Biochemist: The target is a bacterial UPF0033 domain-containing protein: MTPPIDRASLVPGATVDFEDMGCGDLAIALMDAMKPLQPGQILKVRALDSGAVEDIPAWCRMRGHALLLSPDEQDREHYYIQKGA

The starting binder is an antibody Fv: VH: EVQLQESGPSLVKPSQTLSLTCSVTGDSITKRAWSWIRKFPGNKLEYMGYILRFGTLRYHPSLKSRISITRDTSKNQYYLQLNSVTTEDTATYYCARRSGKYWGQGTSVTVSS VL: DIVLTQSPATLSVTPGDSVSLSCRASQSIRDNLHWYQQKSHESPRLLIKYASKLLSGIPSRFSGSGSGTDFTLSINSVETEDFGMYFCQQNRESPLTFGGGTKLEIK

Predicted starting complex, target first:
Amino acid sequence: MTPPIDRASLVPGATVDFEDMGCGDLAIALMDAMKPLQPGQILKVRALDSGAVEDIPAWCRMRGHALLLSPDEQDREHYYIQKGA
Amino acid sequence: EVQLQESGPSLVKPSQTLSLTCSVTGDSITKRAWSWIRKFPGNKLEYMGYILRFGTLRYHPSLKSRISITRDTSKNQYYLQLNSVTTEDTATYYCARRSGKYWGQGTSVTVSS
Amino acid sequence: DIVLTQSPATLSVTPGDSVSLSCRASQSIRDNLHWYQQKSHESPRLLIKYASKLLSGIPSRFSGSGSGTDFTLSINSVETEDFGMYFCQQNRESPLTFGGGTKLEIK
């Protein structure tokens, strides 16, 4: 049984705000933001585009990153992405 | 509060390069995406291009051969260059944060002999 | 490029009238449609994001609807400060594009 991830325990290695950046621009921005991180580090992303709820999880799967948290009741705007190996 | 201000010449001759500066206060230009937009006589708006947070550029295809957007992070400024202007480039030029929430006041540029 | 077609080009109305402005996209843009107001001698003002999400500080008489290709901005009981230009803008794909605008003017 996996306990819920405690948002307060996540320490981002970088934080970026992409505002309402859409689809194609978002993917490029995510790739660029991940480049300076080491595997295991966390990127905190603010993404307001309505498609991000589908696009970011798909991007994480394609790139081999772990999506630790998505927007929820406590935080409606942020994604926490852990860089894969 | 975020503020943007355009500066540059109000008159440019045909075939010359239009150069504009956007000065940003209240936000770091390395944290956002920043745009140039122009409004032609007749109230038509064109999204000229923008620079993404990490330096990637997006230009309107019709301008790609003539446009350059750059930034100077030490001055918290970003710039527009538009080469080989014609009278068709006469417009009010705006800098804006890409999100659309913050705009400069606009600067009127006339291209005339 | 995604073309946004706004209609009508001009709306002449009396304060107190309710109006609807149309924006049609040349292909589906989901809900990635934003609405701006621009008055004379002012910069564009963002009113609505994502077809229907009213920005903070914008009067509740403004509302937006639609998805896919057909979008509407509605103003319930137009006030004198509402006259000016209205533009739709798509944020689905580059290049970002604006509609041709609708002028809302006093009759």

Where do they meet?

Structural biologist: At an acidic patch. I use H: and L: for the heavy and light chains and no prefix for the target, numbering each chain sequentially rather than by an antibody scheme. CDR-H1 faces Asp17 on a strand, while CDR-H3 and the light chain meet the loop carrying Glu19 and Asp20. CDR-H2 lies along the helix bearing Asp25 and Asp32. Every structure and binding verdict here is computed, not measured.

Biochemist: Is the H:Arg97→Lys candidate better, worse or a tie?

Structural biologist: Worse, by prediction. This CDR-H3 arginine forms a salt bridge with Glu19, whereas lysine cannot be placed reliably. The charge is unchanged, so arginine's reach or its forked guanidinium group may matter. The starting Fv remains the working design.

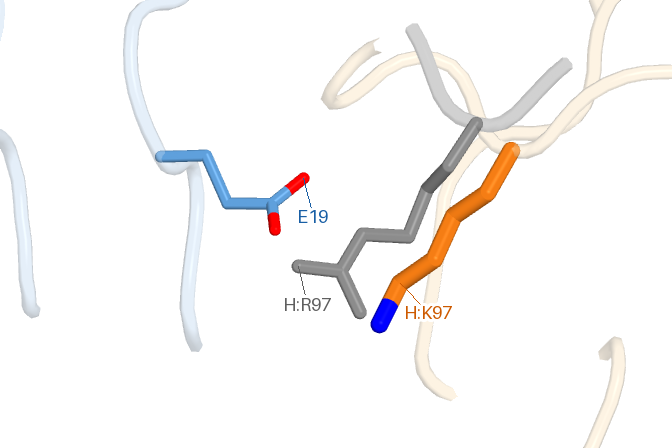
H:Arg97→Lys beside Glu19, with the old side chain gray, the new one orange and the target blue. Dashes in these pictures mark polar contacts in a single prediction; the text goes by what most predictions agree on, which may be fewer bonds.

Biochemist: Does binding survive L:Tyr50→Leu intact?

Structural biologist: Yes, predicted binding is about the same. In CDR-L2, tyrosine rests against Asp20, Asp49 and Ser50 and hydrogen-bonds to the Asp20 backbone. Leucine only grazes Leu48, and the L:Lys49 salt bridge to Asp20 disappears. New hydrogen bonds elsewhere, to the Thr15 and Gly22 backbones, may compensate. The mutation is not kept.

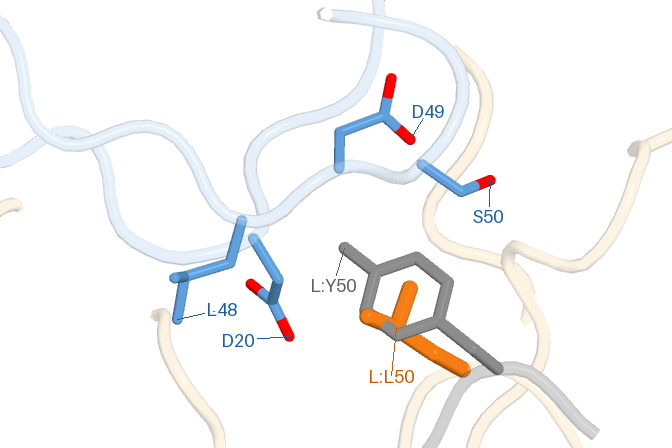
L:Tyr50→Leu with Asp20, Leu48, Asp49 and Ser50.

Biochemist: Does H:Lys31→Ser + H:Tyr50→Trp bind more tightly than the working design?

Structural biologist: Yes, it is predicted to, and both mutations are kept. In CDR-H1, lysine hardly reaches Asp17, while serine makes a backbone-to-backbone hydrogen bond with it. In CDR-H2, tryptophan gives up tyrosine's hydrogen bond to Asp25 but spreads its broader ring over both Asp25 and Met21. That loop also trades contacts with Val16 and Phe18 for more with the helix. This pair alone cannot apportion the credit.

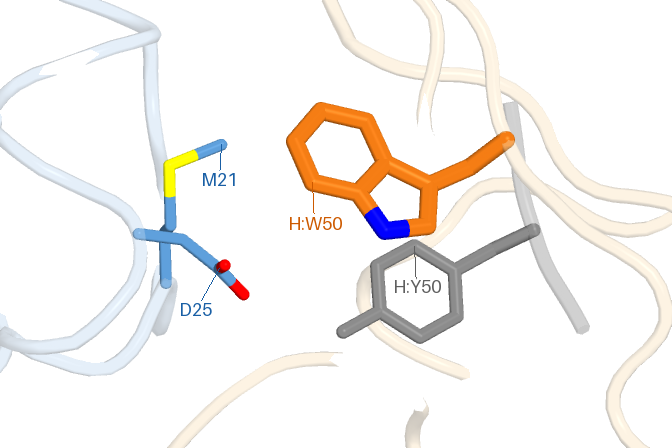
H:Tyr50→Trp with Met21 and Asp25.

Biochemist: How would you tag H:Leu52→Ile + L:Arg92→Tyr: better, worse or tie?

Structural biologist: A computed tie, so neither is kept. Isoleucine in CDR-H2 touches Phe18, where leucine touches Ala29 and Asp32. Tyrosine in CDR-L3 preserves arginine's contact with Cys23 and its backbone hydrogen bond to Gly24, a bond that needs no particular side chain.

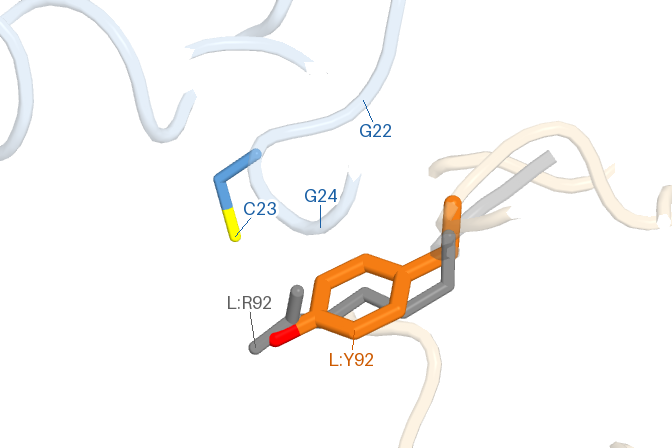
L:Arg92→Tyr with Gly22, Cys23 and Gly24.

Biochemist: Does binding hold up with H:Phe54→Tyr?

Structural biologist: Yes, it is modelled as essentially unchanged. Either ring in CDR-H2 lies against Asp32 and Pro36, with the backbone hydrogen-bonded to Asp32. The added hydroxyl finds no partner, and phenylalanine stays.

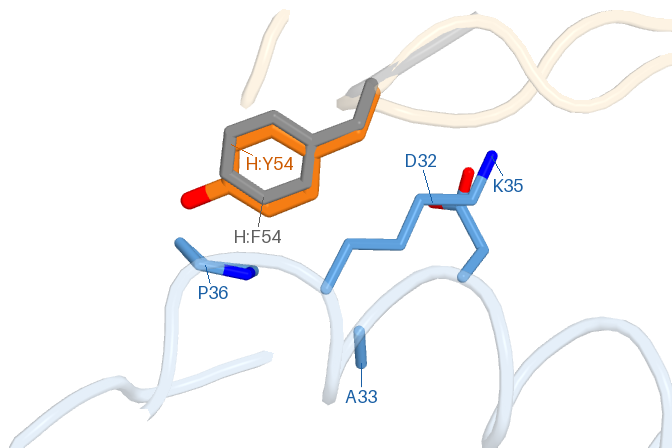
H:Phe54→Tyr with Asp32, Ala33, Lys35 and Pro36.

Biochemist: Does H:Arg98→His give tighter binding?

Structural biologist: No, predicted binding is far weaker. This CDR-H3 arginine lies along Met21 and forms a salt bridge with Asp25, while histidine has no well-defined placement. Being shorter and mostly neutral, it probably cannot do the same jobs. Arginine stays.

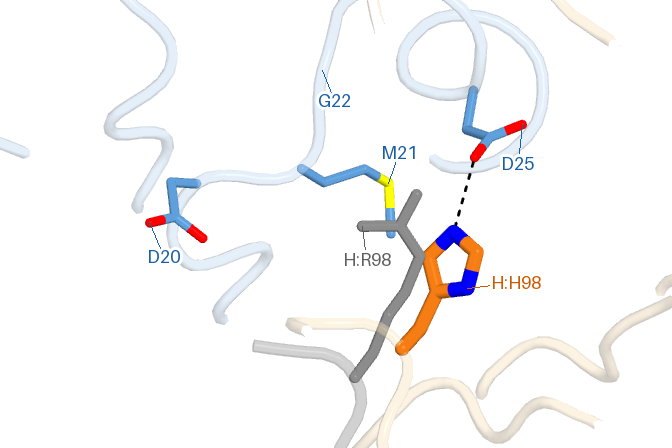
H:Arg98→His with Asp20, Met21, Gly22 and Asp25.

Biochemist: Better, worse or tie for H:Trp50→Tyr?

Structural biologist: Far worse in the prediction, so tryptophan stays. It covers Met21 and Asp25, whereas the restored tyrosine's position is uncertain. This reversal isolates half of the earlier pair and suggests that replacing tyrosine matters to that gain.

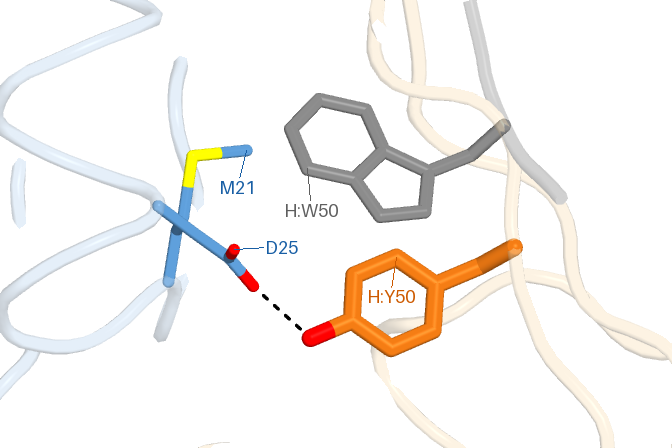
H:Trp50→Tyr with Met21 and Asp25.

Biochemist: Does binding come through L:Asn91→Asp intact?

Structural biologist: No, it is expected to weaken sharply. The CDR-L3 asparagine hydrogen-bonds to Asp20's side chain and backbone, and to the Gly22 backbone. Aspartate cannot be placed with confidence. Swapping an amide donor for a negative charge probably brings repulsion from Asp20, and asparagine is retained.

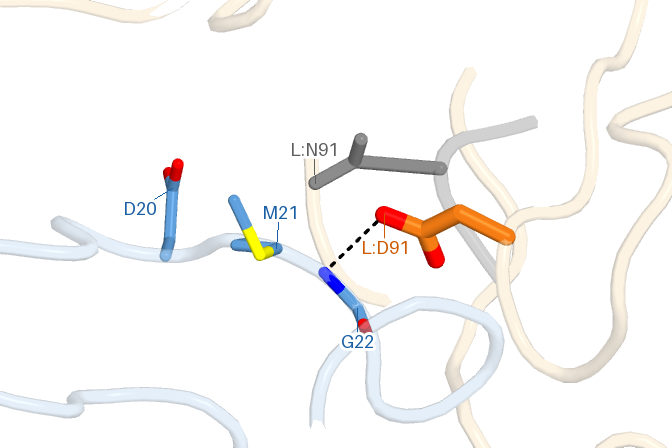
L:Asn91→Asp with Asp20, Met21 and Gly22.

Biochemist: Does the H:Leu57→Thr candidate bind more tightly?

Structural biologist: Yes, far more tightly by prediction, and it becomes the working design. Neither residue at this CDR-H2 position makes lasting contact with the target. Elsewhere, H:Phe54 picks up Ala33 and L:Tyr50 loses Asp49. The contacts do not explain so large a gain.

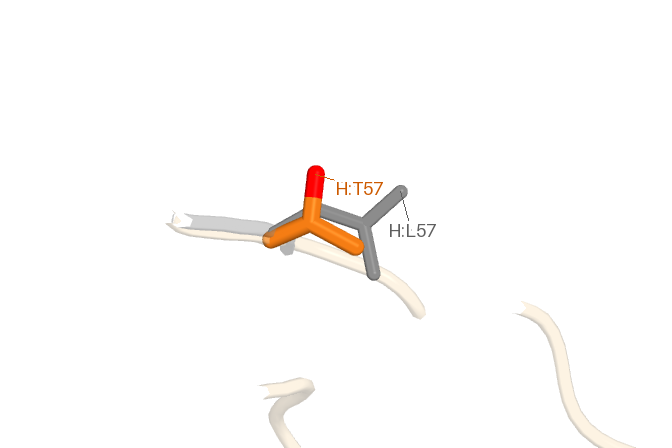
H:Leu57→Thr, with no target residue near enough to draw.

Biochemist: Which label fits H:Arg53→Pro: better, worse or tie?

Structural biologist: Better, as computed, and it is carried forward. Arginine's hydrogen bond to the Thr15 backbone gives way to proline resting on Val16. The compact nonpolar ring plausibly suits valine, and it may also stiffen CDR-H2.

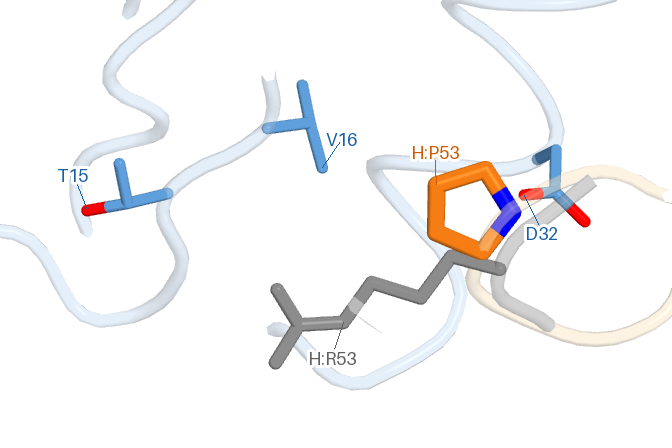
H:Arg53→Pro with Thr15, Val16 and Asp32.

Biochemist: Is binding preserved with H:Arg98→Gly + L:Asn91→Leu?

Structural biologist: No, modelled binding falls steeply, and neither is kept. Glycine loses arginine's hold on Met21 and Asp25 and merely brushes Glu19. Leucine sits against Asp20 without asparagine's hydrogen bonds to Asp20 and Gly22. CDR-H2 also sheds contacts with Asp32. The lost polar interactions are a likely cause, but either mutation could dominate.

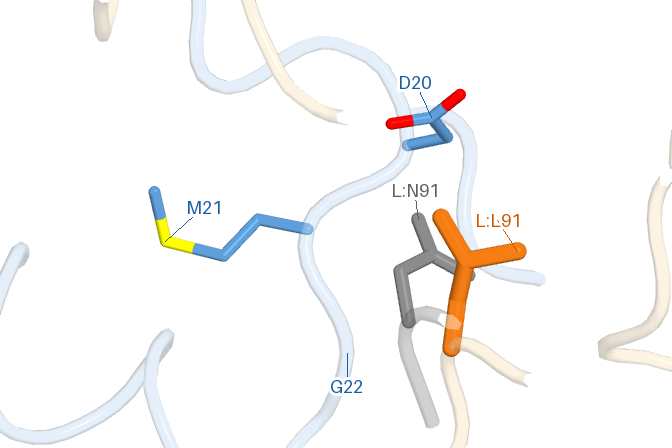
L:Asn91→Leu with Asp20, Met21 and Gly22.

Biochemist: Does H:Trp50→Phe + L:Tyr50→Asn hold the target more tightly?

Structural biologist: Yes, the prediction is tighter, and both join the working design. Phenylalanine keeps tryptophan's contact with Asp25 but not Met21. Asparagine touches Asp20 as tyrosine does and adds a hydrogen bond, while L:Asn91 loses its bond to that side chain. L:Glu93 also reaches Gly24. Neither mutation can be credited alone. Still, phenylalanine's acceptance suggests that tyrosine's trouble at H:50 is its hydroxyl rather than its smaller ring.

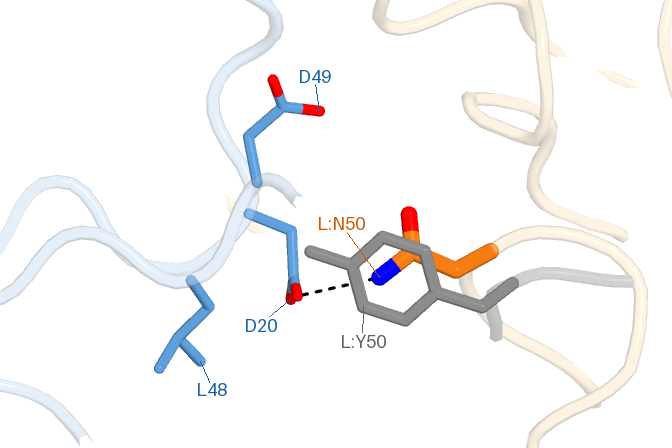
L:Tyr50→Asn with Asp20, Leu48 and Asp49.

Biochemist: Is H:Arg32→Asp + H:Arg98→Gln better, worse or level?

Structural biologist: Predicted worse, so both arginines stay. H:Arg32 in CDR-H1 forms a salt bridge with Asp17, though it lies near the like-charged Arg46. Aspartate instead puts negative charge beside Asp17 and Glu19. Glutamine loses the Asp25 salt bridge and scarcely meets Met21. Both plausibly spoil the charge match, in unknown proportions.

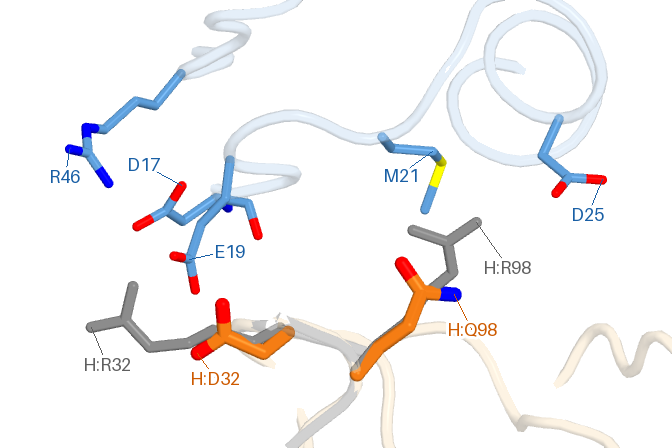
H:Arg32→Asp + H:Arg98→Gln with Asp17, Glu19, Met21, Asp25 and Arg46.

Biochemist: Does binding survive H:Arg58→Phe?

Structural biologist: Yes, it is computed to be about the same, and the working design stands. This CDR-H2 arginine pairs with Asp25 and leans on Ile28. Phenylalanine makes no consistent contact, and H:Phe50 also loses Asp25. The salt bridge may be dispensable because H:Arg98 still pairs with that aspartate.

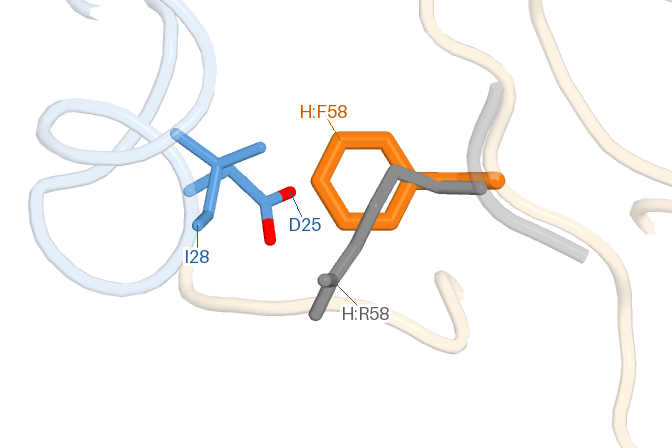
H:Arg58→Phe with Asp25 and Ile28.

Biochemist: Is H:Ser31→Lys + L:Arg92→His a tighter binder?

Structural biologist: No, it is predicted to bind about as tightly, and neither is adopted. Lysine keeps serine's backbone bond to Asp17. Histidine keeps arginine's to Gly24, though it loses Cys23. Both positions seem to work mainly through their backbones.

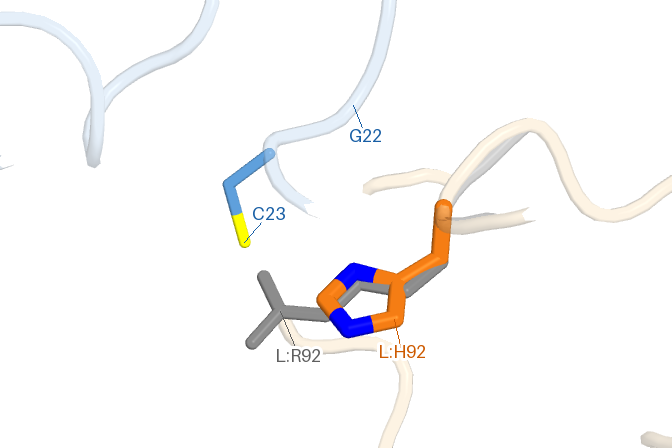
L:Arg92→His with Gly22 and Cys23.

Biochemist: And H:Ser31→Asn + H:Phe54→Ile: better, worse or tie?

Structural biologist: Worse as modelled, so both are dropped. Asparagine preserves the backbone bond to Asp17. Isoleucine retains Asp32 and Pro36 but loses phenylalanine's reach to Ala14, Ala33 and Lys35, and H:Gly55 no longer hydrogen-bonds to Asp32. The missing ring is the likelier cause, though it is not isolated here.

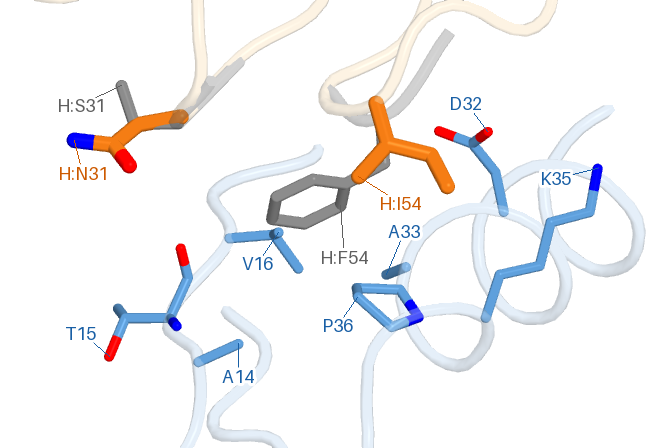
H:Ser31→Asn + H:Phe54→Ile with Ala14, Val16, Asp32, Ala33, Lys35 and Pro36.

Biochemist: Which design is best overall?

Structural biologist: The one carrying H:Lys31→Ser + H:Tyr50→Phe + H:Arg53→Pro + H:Leu57→Thr + L:Tyr50→Asn. It is predicted to bind far better than the start, with a confidently modelled interface: VH: EVQLQESGPSLVKPSQTLSLTCSVTGDSITSRAWSWIRKFPGNKLEYMGFILPFGTTRYHPSLKSRISITRDTSKNQYYLQLNSVTTEDTATYYCARRSGKYWGQGTSVTVSS VL: DIVLTQSPATLSVTPGDSVSLSCRASQSIRDNLHWYQQKSHESPRLLIKNASKLLSGIPSRFSGSGSGTDFTLSINSVETEDFGMYFCQQNRESPLTFGGGTKLEIK

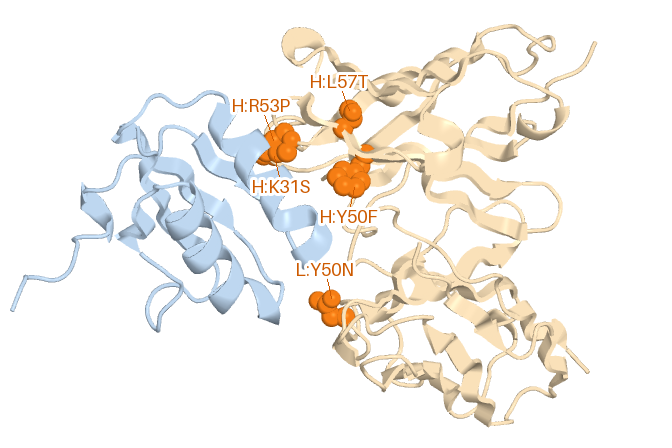
The whole final complex, with the target pale blue, the binder pale orange and side chains that differ from the start as orange spheres.

Biochemist: So what does this target want from a binder?

Structural biologist: The predictions favor arginines facing its acids: H:Arg97 at Glu19, H:Arg98 at Asp25 and, less certainly, H:Arg32 at Asp17. Around Asp20 they favor a neutral hydrogen-bond donor, L:Asn91, possibly helped by L:Asn50.

In CDR-H2 they favor phenylalanine or tryptophan at H:50, proline at H:53 against Val16, and an aromatic ring at H:54 over the end of the helix. Threonine at H:57 helps greatly without steady target contact, so neighbours of the interface deserve attention too. H:31, H:52, H:58 and L:92 tolerate some change.

They argue against tyrosine at H:50, an acid at L:91 and shorter substitutes for the CDR-H3 arginines, even when the charge is preserved. On the weaker evidence of paired mutations, they also disfavor an acid at H:32, leucine at L:91 and losing the ring at H:54.